# Side-chain edits in an antibody Fv against a Pseudomonas ABM domain

The binder, an antibody Fv, covered a surface of helices and adjoining strands on an ABM domain-containing protein from Pseudomonas. This surface mixed hydrophobic side chains with acidic and basic ones. All structures and binding effects reported here were computed, and none were measured.

Target sequence: MTIEAVTTVKIRAREVDSKKVEDQLAMGAAVLSRAAGCLNCLYTRRFSRSPEWILSTYWVDRASMAENMSSHQMQDFIRDIYECSLEVDFRCFVADGK

Starting design: VH: QVQLKQSGAELMKPGASVKISCKATGYDFSEYWMEWVKQRPGHGLEWIGEILAEIFFFNYNEKFKGKATLTADTSSNTAYMQLSSLTSEDSAVYYCARRDRRYFSLYSWKGFDFWGQGTSVTVSS VL: DIQLTQSPASLSASVGETVTITCRASGNKNIYVAWYQQKQGKSPQLLVYNTNSLADGVPSRFSGSGSGTQYSLKINSLQPEDFGNYYCQHRLRLTATFGGGTKLELK

Structure prediction before any mutation:
Amino acid sequence: MTIEAVTTVKIRAREVDSKKVEDQLAMGAAVLSRAAGCLNCLYTRRFSRSPEWILSTYWVDRASMAENMSSHQMQDFIRDIYECSLEVDFRCFVADGK
Amino acid sequence: QVQLKQSGAELMKPGASVKISCKATGYDFSEYWMEWVKQRPGHGLEWIGEILAEIFFFNYNEKFKGKATLTADTSSNTAYMQLSSLTSEDSAVYYCARRDRRYFSLYSWKGFDFWGQGTSVTVSS
Amino acid sequence: DIQLTQSPASLSASVGETVTITCRASGNKNIYVAWYQQKQGKSPQLLVYNTNSLADGVPSRFSGSGSGTQYSLKINSLQPEDFGNYYCQHRLRLTATFGGGTKLELK
Repeated sequence: MTIEAVTTVKIRAREVDSKKVEDQLAMGAAVLSRAAGCLNCLYTRRFSRSPEWILSTYWVDRASMAENMSSHQMQDFIRDIYECSLEVDFRCFVADGK
Repeated sequence: QVQLKQSGAELMKPGASVKISCKATGYDFSEYWMEWVKQRPGHGLEWIGEILAEIFFFNYNEKFKGKATLTADTSSNTAYMQLSSLTSEDSAVYYCARRDRRYFSLYSWKGFDFWGQGTSVTVSS
Repeated sequence: DIQLTQSPASLSASVGETVTITCRASGNKNIYVAWYQQKQGKSPQLLVYNTNSLADGVPSRFSGSGSGTQYSLKINSLQPEDFGNYYCQHRLRLTATFGGGTKLELK
């Protein structure tokens, strides 16, 4: 299985909201891990343990990533992240030249 | 040079639907939200909603859910807003505007730094 | 939801005067406010973002300030081209809200 697309969500929150953010990330990662064409989905916290995370989702192709991004489930997840975060940067990356 | 060019004026019957376009040139379409704003004569500005085309993400003002539908086409750098079930309350000038996509806690948005020329929609009685 | 109340609703002033337009937020936390100018028959134009940052090409006679629930746009030494409508705007999370507007007229 080859990774052809990646989505990343970089999140910074207030320390007091860390549990809320991690709860949302855990739920989102579980749903995304079952999405068609998802190869893996995980979140990591900044090494310094400051309230910063990256959620990374790996896709088999661009079409699977695009279809997931437009789904109601993904729209709701993105809204929930924005509601408990100070900064959010959501990006999509595709395999180069293939 | 940044430009947002909107489709022309529309004269519509009640109950119909209209689709307004906003073509972006002069910048990276994927790096900006497209915002939509309503202005009725003698009224202020109302925020309708926004779309970030690259990630297929959109937000609506609750007041406009069910009324407005936002879409975009990244291949033509064009955003669209469809208004459904038109009534006289929908007669207004509609603007598109762009907003930097980066979300920062202190400066989470840099305002709507470029606006289209507006599209007048008139719904006959 | 945070509501924005602009005051005054209209203001008459002469060229050369200094005027202040106020935007009050209903919440109790610091927000970030943008200000727009709209001349008759034209699209709005961004003047100020992030409460006190001037947009490119905006004359230095415009300034924004505020914190908490009170935000202001100040126009020093009004020029003939400054008459029109002014709107404050705030974004809270996923919702943007405009103030009701202030009409600035030549006295």

Binder residues are marked VH or VL and numbered sequentially along each chain; unmarked residues belong to the target. Each trial was built on and compared with the incumbent, the best design up to that point.

## Trial 1: VL p.Tyr32Ala

VL Tyr32, in CDR-L1, had no stable contact with the target. With alanine there, the Fv was predicted to bind about as tightly as the incumbent, which was retained. VL Ala32 also made no contact, suggesting that the ring had contributed little.

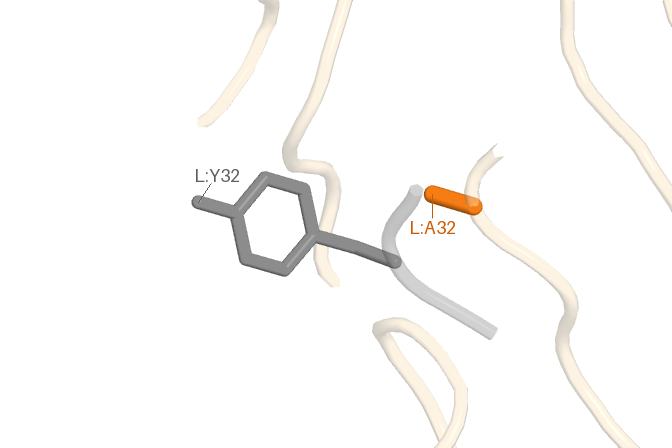
VL p.Tyr32Ala, with no target residue near enough to draw; close-ups show old side chains in gray, new ones in orange and target residues in blue. Here and below, any dashes link polar atoms that lie close in one sampled model; the text follows the consensus of the predictions, so the two can differ.

## Trial 2: VH p.Phe57Val/p.Phe58Tyr

In CDR-H2, VH Phe57 lay against helical Gln75, Ile78 and Arg79. VH Phe58 touched Gln75 and made backbone hydrogen bonds to Gln75 and Arg79. The predicted hold on the target became far looser. No reliable pose emerged, so lost packing on the helix was only a possible explanation.

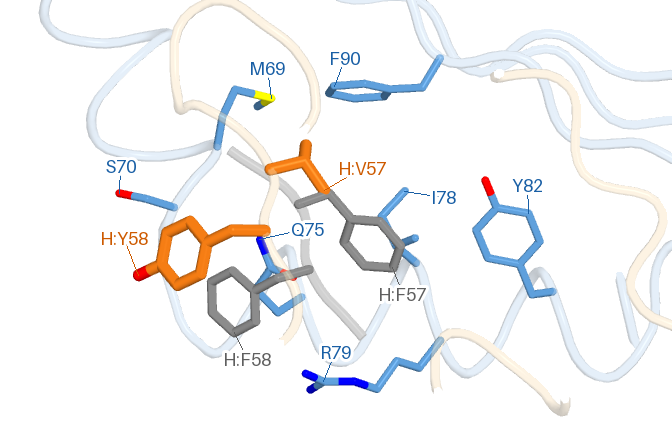
VH p.Phe57Val/p.Phe58Tyr near Gln75, Ile78 and Arg79.

## Trial 3: VH p.Arg101Ile / VL p.Arg93Phe

VH Arg101, in CDR-H3, hydrogen-bonded to the Phe90 backbone and rested against the like-charged Arg91. VL Arg93, in CDR-L3, held Glu83 by a salt bridge and a hydrogen bond to its backbone. The modelled interface was much less stable after the edits. The variant could not be placed with confidence. Neither hydrophobic replacement could supply those polar bonds, but their effects were not separated.

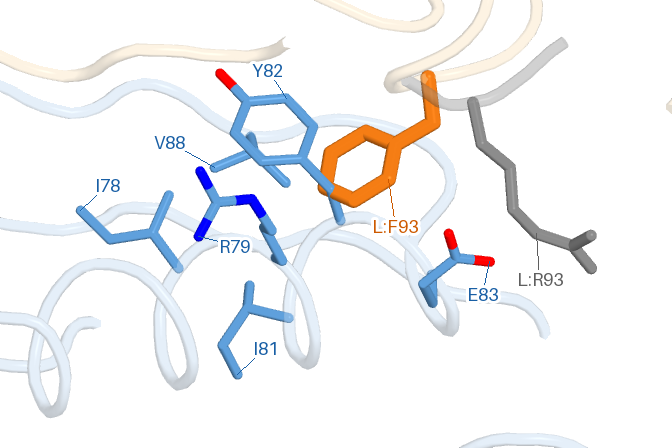
VL p.Arg93Phe near Tyr82 and Glu83, with the variant laid onto the earlier pose.

## Trial 4: VH p.Phe57Ile/p.Phe58Ser

The two VH phenylalanines together covered Gln75, Ile78 and Arg79. Substituting isoleucine and serine gave a far looser predicted binder than the incumbent. Again there was no dependable pose, which suggested that at least one ring was hard to replace.

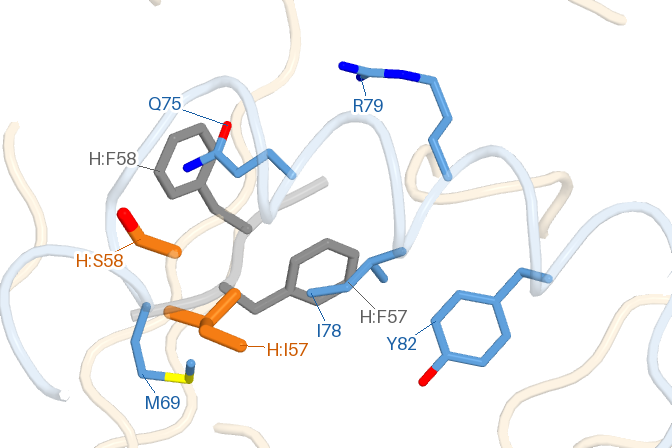
VH p.Phe57Ile/p.Phe58Ser beside Gln75, Ile78 and Arg79.

## Trial 5: VH p.Tyr103Gln/p.Phe104Trp

In CDR-H3, VH Tyr103 leaned on Tyr82, while VH Phe104 grazed Leu86 and Glu87. The computed hold was neither tighter nor looser, and the incumbent stayed. VH Gln103 brushed Leu86 and Glu87, and VH Trp104 brushed Arg12 and Glu87. The original contact with Tyr82 thus seemed dispensable.

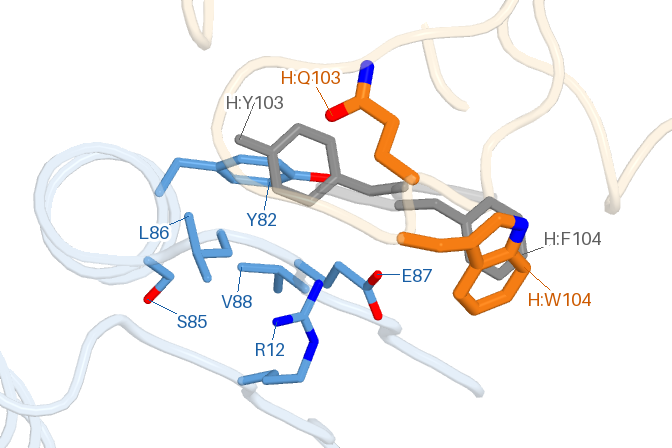
VH p.Tyr103Gln/p.Phe104Trp near Arg12, Tyr82, Leu86 and Glu87.

## Trial 6: VH p.Glu54Phe/p.Ser105Asn

VH Glu54, in CDR-H2, scarcely reached Cys92, and VH Ser105 shared a main-chain hydrogen bond with Leu86. The edited interface was predicted to be about as stable as before and was not adopted. VH Phe54 remained marginal, and VH Asn105 lost the bond, only skimming Leu86 and Glu87. Neither original residue appeared critical.

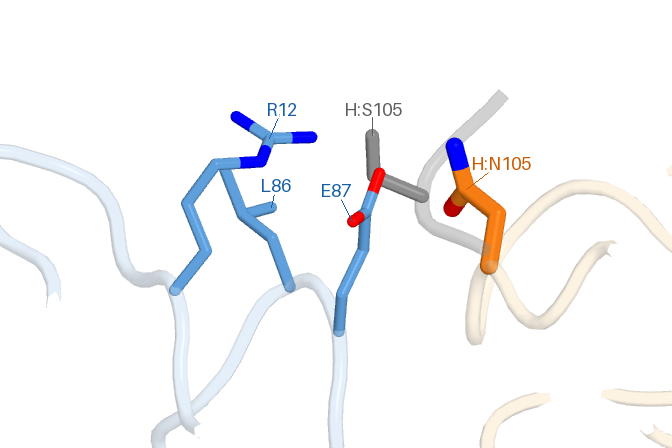
VH p.Ser105Asn near Arg12, Leu86 and Glu87.

## Trial 7: VH p.Phe58Lys/p.Tyr103Ile

VH Phe58 engaged Gln75 and Arg79, and VH Tyr103 touched Tyr82. The resulting Fv was expected to bind about as tightly as the incumbent, which stood. VH Lys58 kept the backbone bond to Arg79, while VH Ile103 had no persistent contact. Because a backbone bond needs no particular side chain, the ring at VH 58 was probably optional.

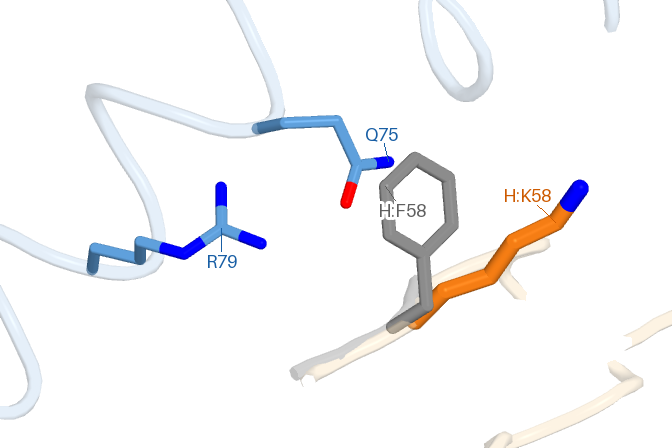
VH p.Phe58Lys beside Gln75 and Arg79.

## Trial 8: VH p.Leu106Glu

VH Leu106, in CDR-H3, made no lasting contact. Glutamate tightened the predicted hold, and the variant became the incumbent. VH Glu106 had no stable contact either, so its own contacts did not explain the gain. Neighbouring residues sat differently in this model, hinting at an effect on loop placement.

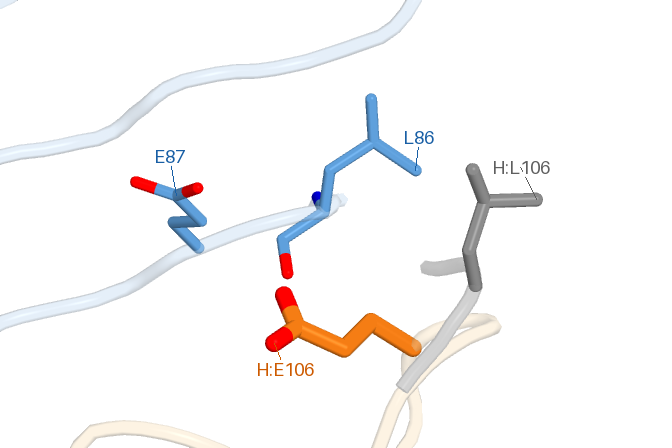
VH p.Leu106Glu near Leu86 and Glu87, with the old binder laid onto the new pose.

## Trial 9: VH p.Phe57His

VH Phe57 now nestled against Ile78, Arg79 and Tyr82. With histidine, the computed interface was far less stable. VH His57 hydrogen-bonded to Gln75 and touched Gln75 and Ile78, but left Arg79 and Tyr82. The site apparently needed a large nonpolar ring, consistent with the earlier valine and isoleucine variants.

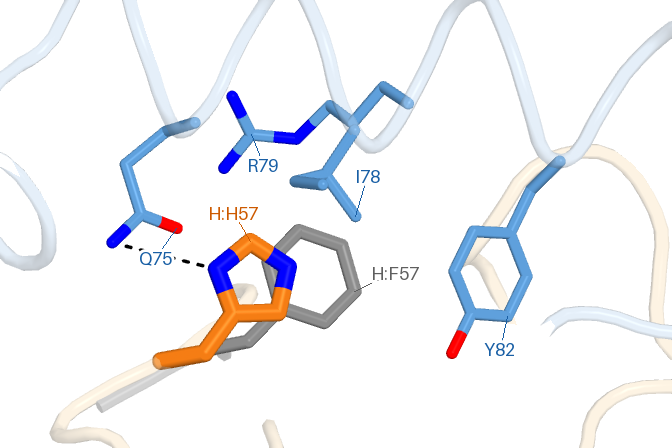
VH p.Phe57His among Gln75, Ile78, Arg79 and Tyr82.

## Trial 10: VH p.Leu52Phe/p.Tyr107His

VH Leu52, in CDR-H2, grazed Tyr82, and VH Tyr107, in CDR-H3, rested on Leu86. The pair produced a looser predicted binder than the incumbent. VH Phe52 brushed Phe90, and VH His107 still met Leu86. The smaller, more polar ring may have covered that leucine less well, although neither edit was isolated.

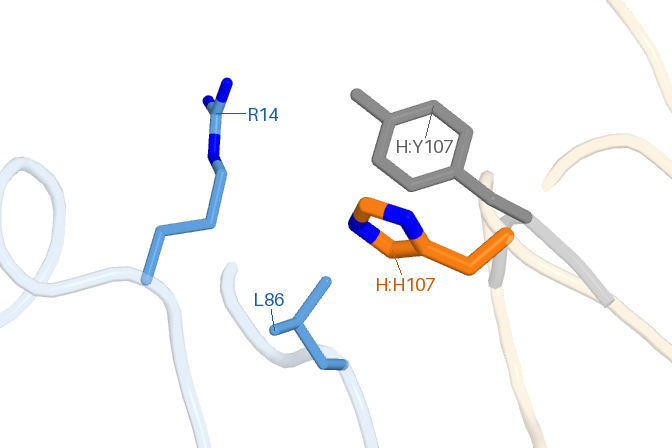
VH p.Tyr107His near Arg14 and Leu86.

## Trial 11: VH p.Phe58Val/p.Phe104Tyr

VH Phe58 touched Gln75 and bonded to Arg79 through its backbone. VH Phe104 now lay across Tyr82, Leu86, Glu87 and Val88. The modelled hold tightened, and both edits were carried forward. VH Val58 made only glancing contacts, whereas VH Tyr104 kept the packing and added a hydrogen bond to the Tyr82 backbone. That bond may have helped, but the gain belonged to the pair.

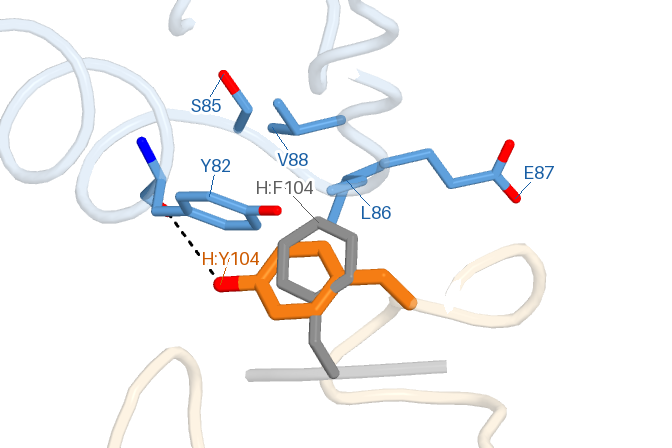
VH p.Phe104Tyr against Tyr82, Leu86, Glu87 and Val88.

## Trial 12: VH p.Tyr103Ile / VL p.Lys29Ile

Neither VH Tyr103 nor VL Lys29, in CDR-L1, consistently touched the target. After both became isoleucine, the interface was predicted to be less stable. VH Ile103 met Glu87 and Asp89, and VL Ile29 made no contact. Elsewhere, VH Tyr107 left Leu86 and VL Arg93 lost a hydrogen bond to the Ser85 backbone, so the cost may have been indirect.

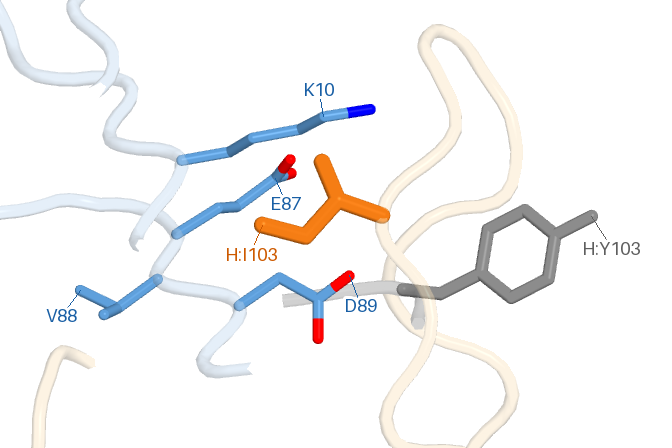
VH p.Tyr103Ile near Glu87 and Asp89, with the old binder laid onto the new pose.

## Trial 13: VH p.Arg101Glu

VH Arg101 formed a salt bridge with Asp89 and bonded to the Phe90 backbone, but pressed against Arg91. The charge reversal yielded a tighter predicted binder, which became the incumbent. VH Glu101 made no stable contact, and VH Arg102 took over the bridge to Asp89. Less positive charge near Arg91 possibly outweighed the losses, which included the salt bridge from VH Glu31 to Arg91.

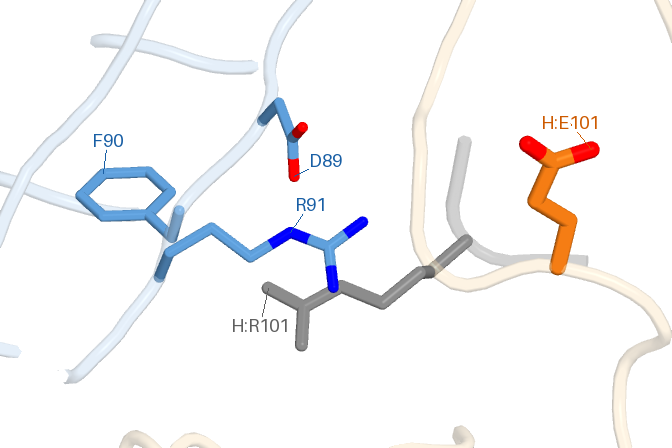
VH p.Arg101Glu near Asp89, Phe90 and Arg91.

## Trial 14: VH p.Leu52Phe/p.Tyr103Ile

VH Leu52 now lacked steady contacts, while VH Tyr103 hydrogen-bonded to Glu87 and touched Glu87 and Asp89. The computed hold became tighter, and both edits were kept. VH Phe52 grazed Tyr82 and Phe90, VH Ile103 rested on Asp89, and VH Trp33 regained packing on Tyr82 that it had lost in trial 13. Both edits had appeared in looser variants, so their value probably depended on context.

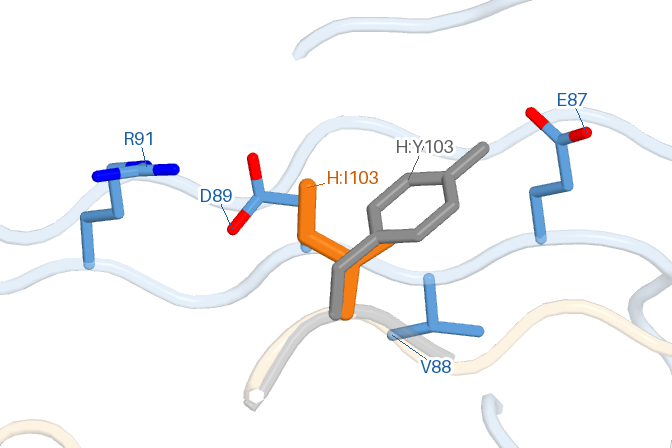
VH p.Tyr103Ile near Glu87, Asp89 and Arg91.

## Trial 15: VH p.Tyr104Leu / VL p.Lys29Trp

VH Tyr104 covered Tyr82, Leu86 and Val88 and shared a main-chain hydrogen bond with Val88. VL Lys29 sat near the like-charged Arg14. The modelled interface became much less stable. VH Leu104 kept the bond but packed only against Tyr82, and VL Trp29 touched nothing consistently. Reduced hydrophobic coverage was a likely cause, though the VL edit could have contributed.

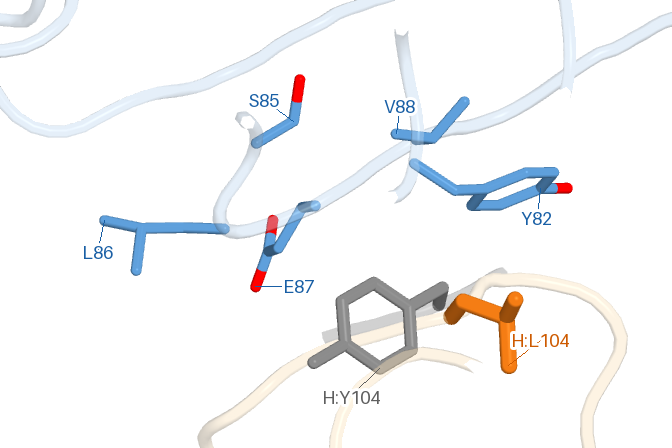
VH p.Tyr104Leu beside Tyr82, Leu86 and Val88.

## Trial 16: VH p.Tyr104Phe/p.Tyr107Asp

VH Tyr104 spanned Tyr82, Leu86 and Val88, and VH Tyr107 also lay on Leu86. This variant was predicted to bind more loosely than the incumbent. VH Phe104 preserved the contacts, but VH Asp107 left Leu86 and merely brushed Arg12. VH Glu106 also lost a salt bridge it had acquired with Arg14. These changes pointed toward the aspartate without isolating it.

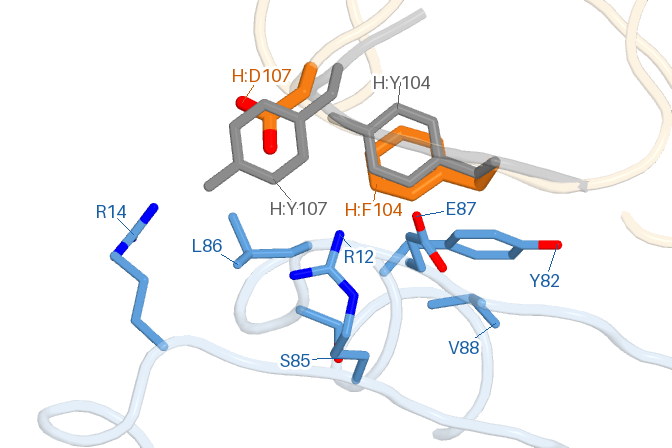
VH p.Tyr104Phe/p.Tyr107Asp near Arg12, Arg14, Tyr82, Leu86 and Val88.

## Trial 17: VH p.Phe56Val/p.Glu106Asp

VH Phe56, in CDR-H2, covered helical Ala66, Met69 and Ser70 and made a backbone bond to Gln75. VH Glu106 bridged to Arg14 and held Leu86 by packing and a main-chain bond. The predicted hold loosened greatly. VH Val56 retained only the backbone bond, and VH Asp106 kept Leu86 but lost Arg14. Both side chains were probably too short, with unknown shares in the loss.

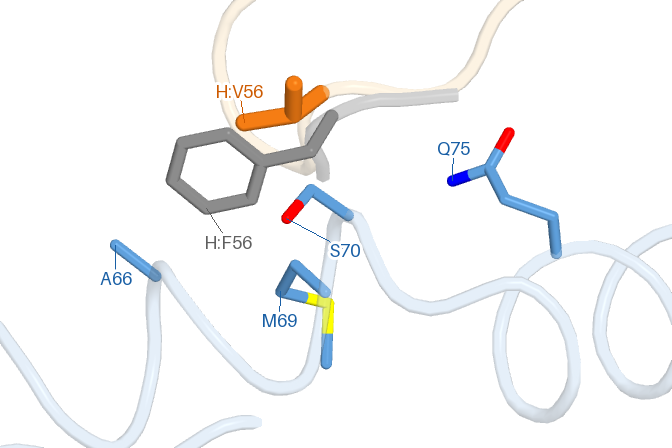
VH p.Phe56Val near Ala66, Met69, Ser70 and Gln75.

## Trial 18: VH p.Phe56Trp / VL p.Leu94Ile

VH Phe56 occupied the same helical patch, and VL Leu94, in CDR-L3, lay against Arg79, Tyr82 and Glu83. The computed interface was far less stable after the edits. VH Trp56 touched only Ala66 and lost the bond to Gln75, while VL Ile94 lost Glu83. Together with the valine variant, this suggested a close size requirement at VH 56, although neither trial changed that position alone.

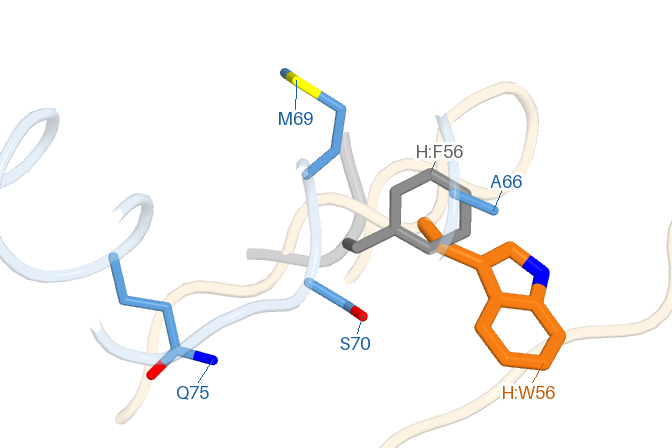
VH p.Phe56Trp near Ala66, Met69, Ser70 and Gln75.

## The final design and what the target favored

The best design came from trial 14 and carried VH p.Leu52Phe/p.Phe58Val/p.Arg101Glu/p.Tyr103Ile/p.Phe104Tyr/p.Leu106Glu. It was predicted, with a confidently modelled interface, to bind far more tightly than the starting Fv.

Final design: VH: QVQLKQSGAELMKPGASVKISCKATGYDFSEYWMEWVKQRPGHGLEWIGEIFAEIFFVNYNEKFKGKATLTADTSSNTAYMQLSSLTSEDSAVYYCARRDERIYSEYSWKGFDFWGQGTSVTVSS VL: DIQLTQSPASLSASVGETVTITCRASGNKNIYVAWYQQKQGKSPQLLVYNTNSLADGVPSRFSGSGSGTQYSLKINSLQPEDFGNYYCQHRLRLTATFGGGTKLELK

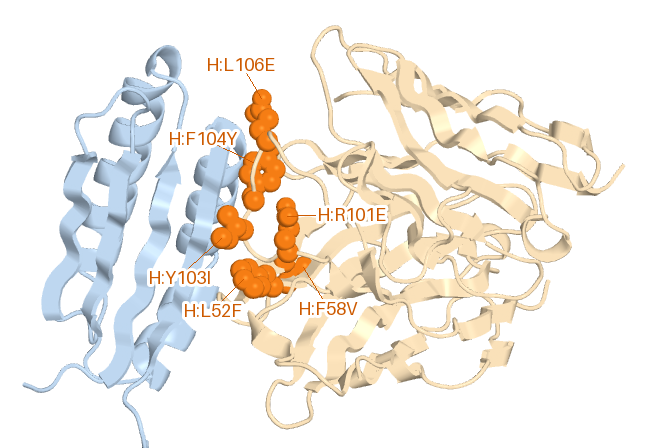
The final complex, with the target in pale blue, the binder in pale orange and side chains differing from the start as orange spheres.

On the helices, the predictions favored phenylalanine at VH 57, against Gln75, Ile78 and Arg79, and probably at VH 56, against Ala66, Met69 and Ser70. Nonpolar VH Ile55, VH Trp33 and VL Leu94 extended this packing, while VH 58 bonded through its backbone and tolerated lysine or valine. Along the strand, they favored an aromatic residue at VH 104 over Tyr82, Leu86 and Val88, and tyrosine at VH 107 on Leu86.

Among charged residues, the predictions favored glutamate at VH 101 and at VH 106, the latter eventually reaching Arg14. VH Arg102 paired with Asp89 despite lying near Arg91, and VL Arg93 contacted Glu83. The clearest edit to avoid was histidine at VH 57. On evidence from paired edits, the predictions also disfavored resizing VH Phe56, shortening VH Glu106, replacing VL Lys29, or putting leucine at VH 104 or a smaller polar residue at VH 107.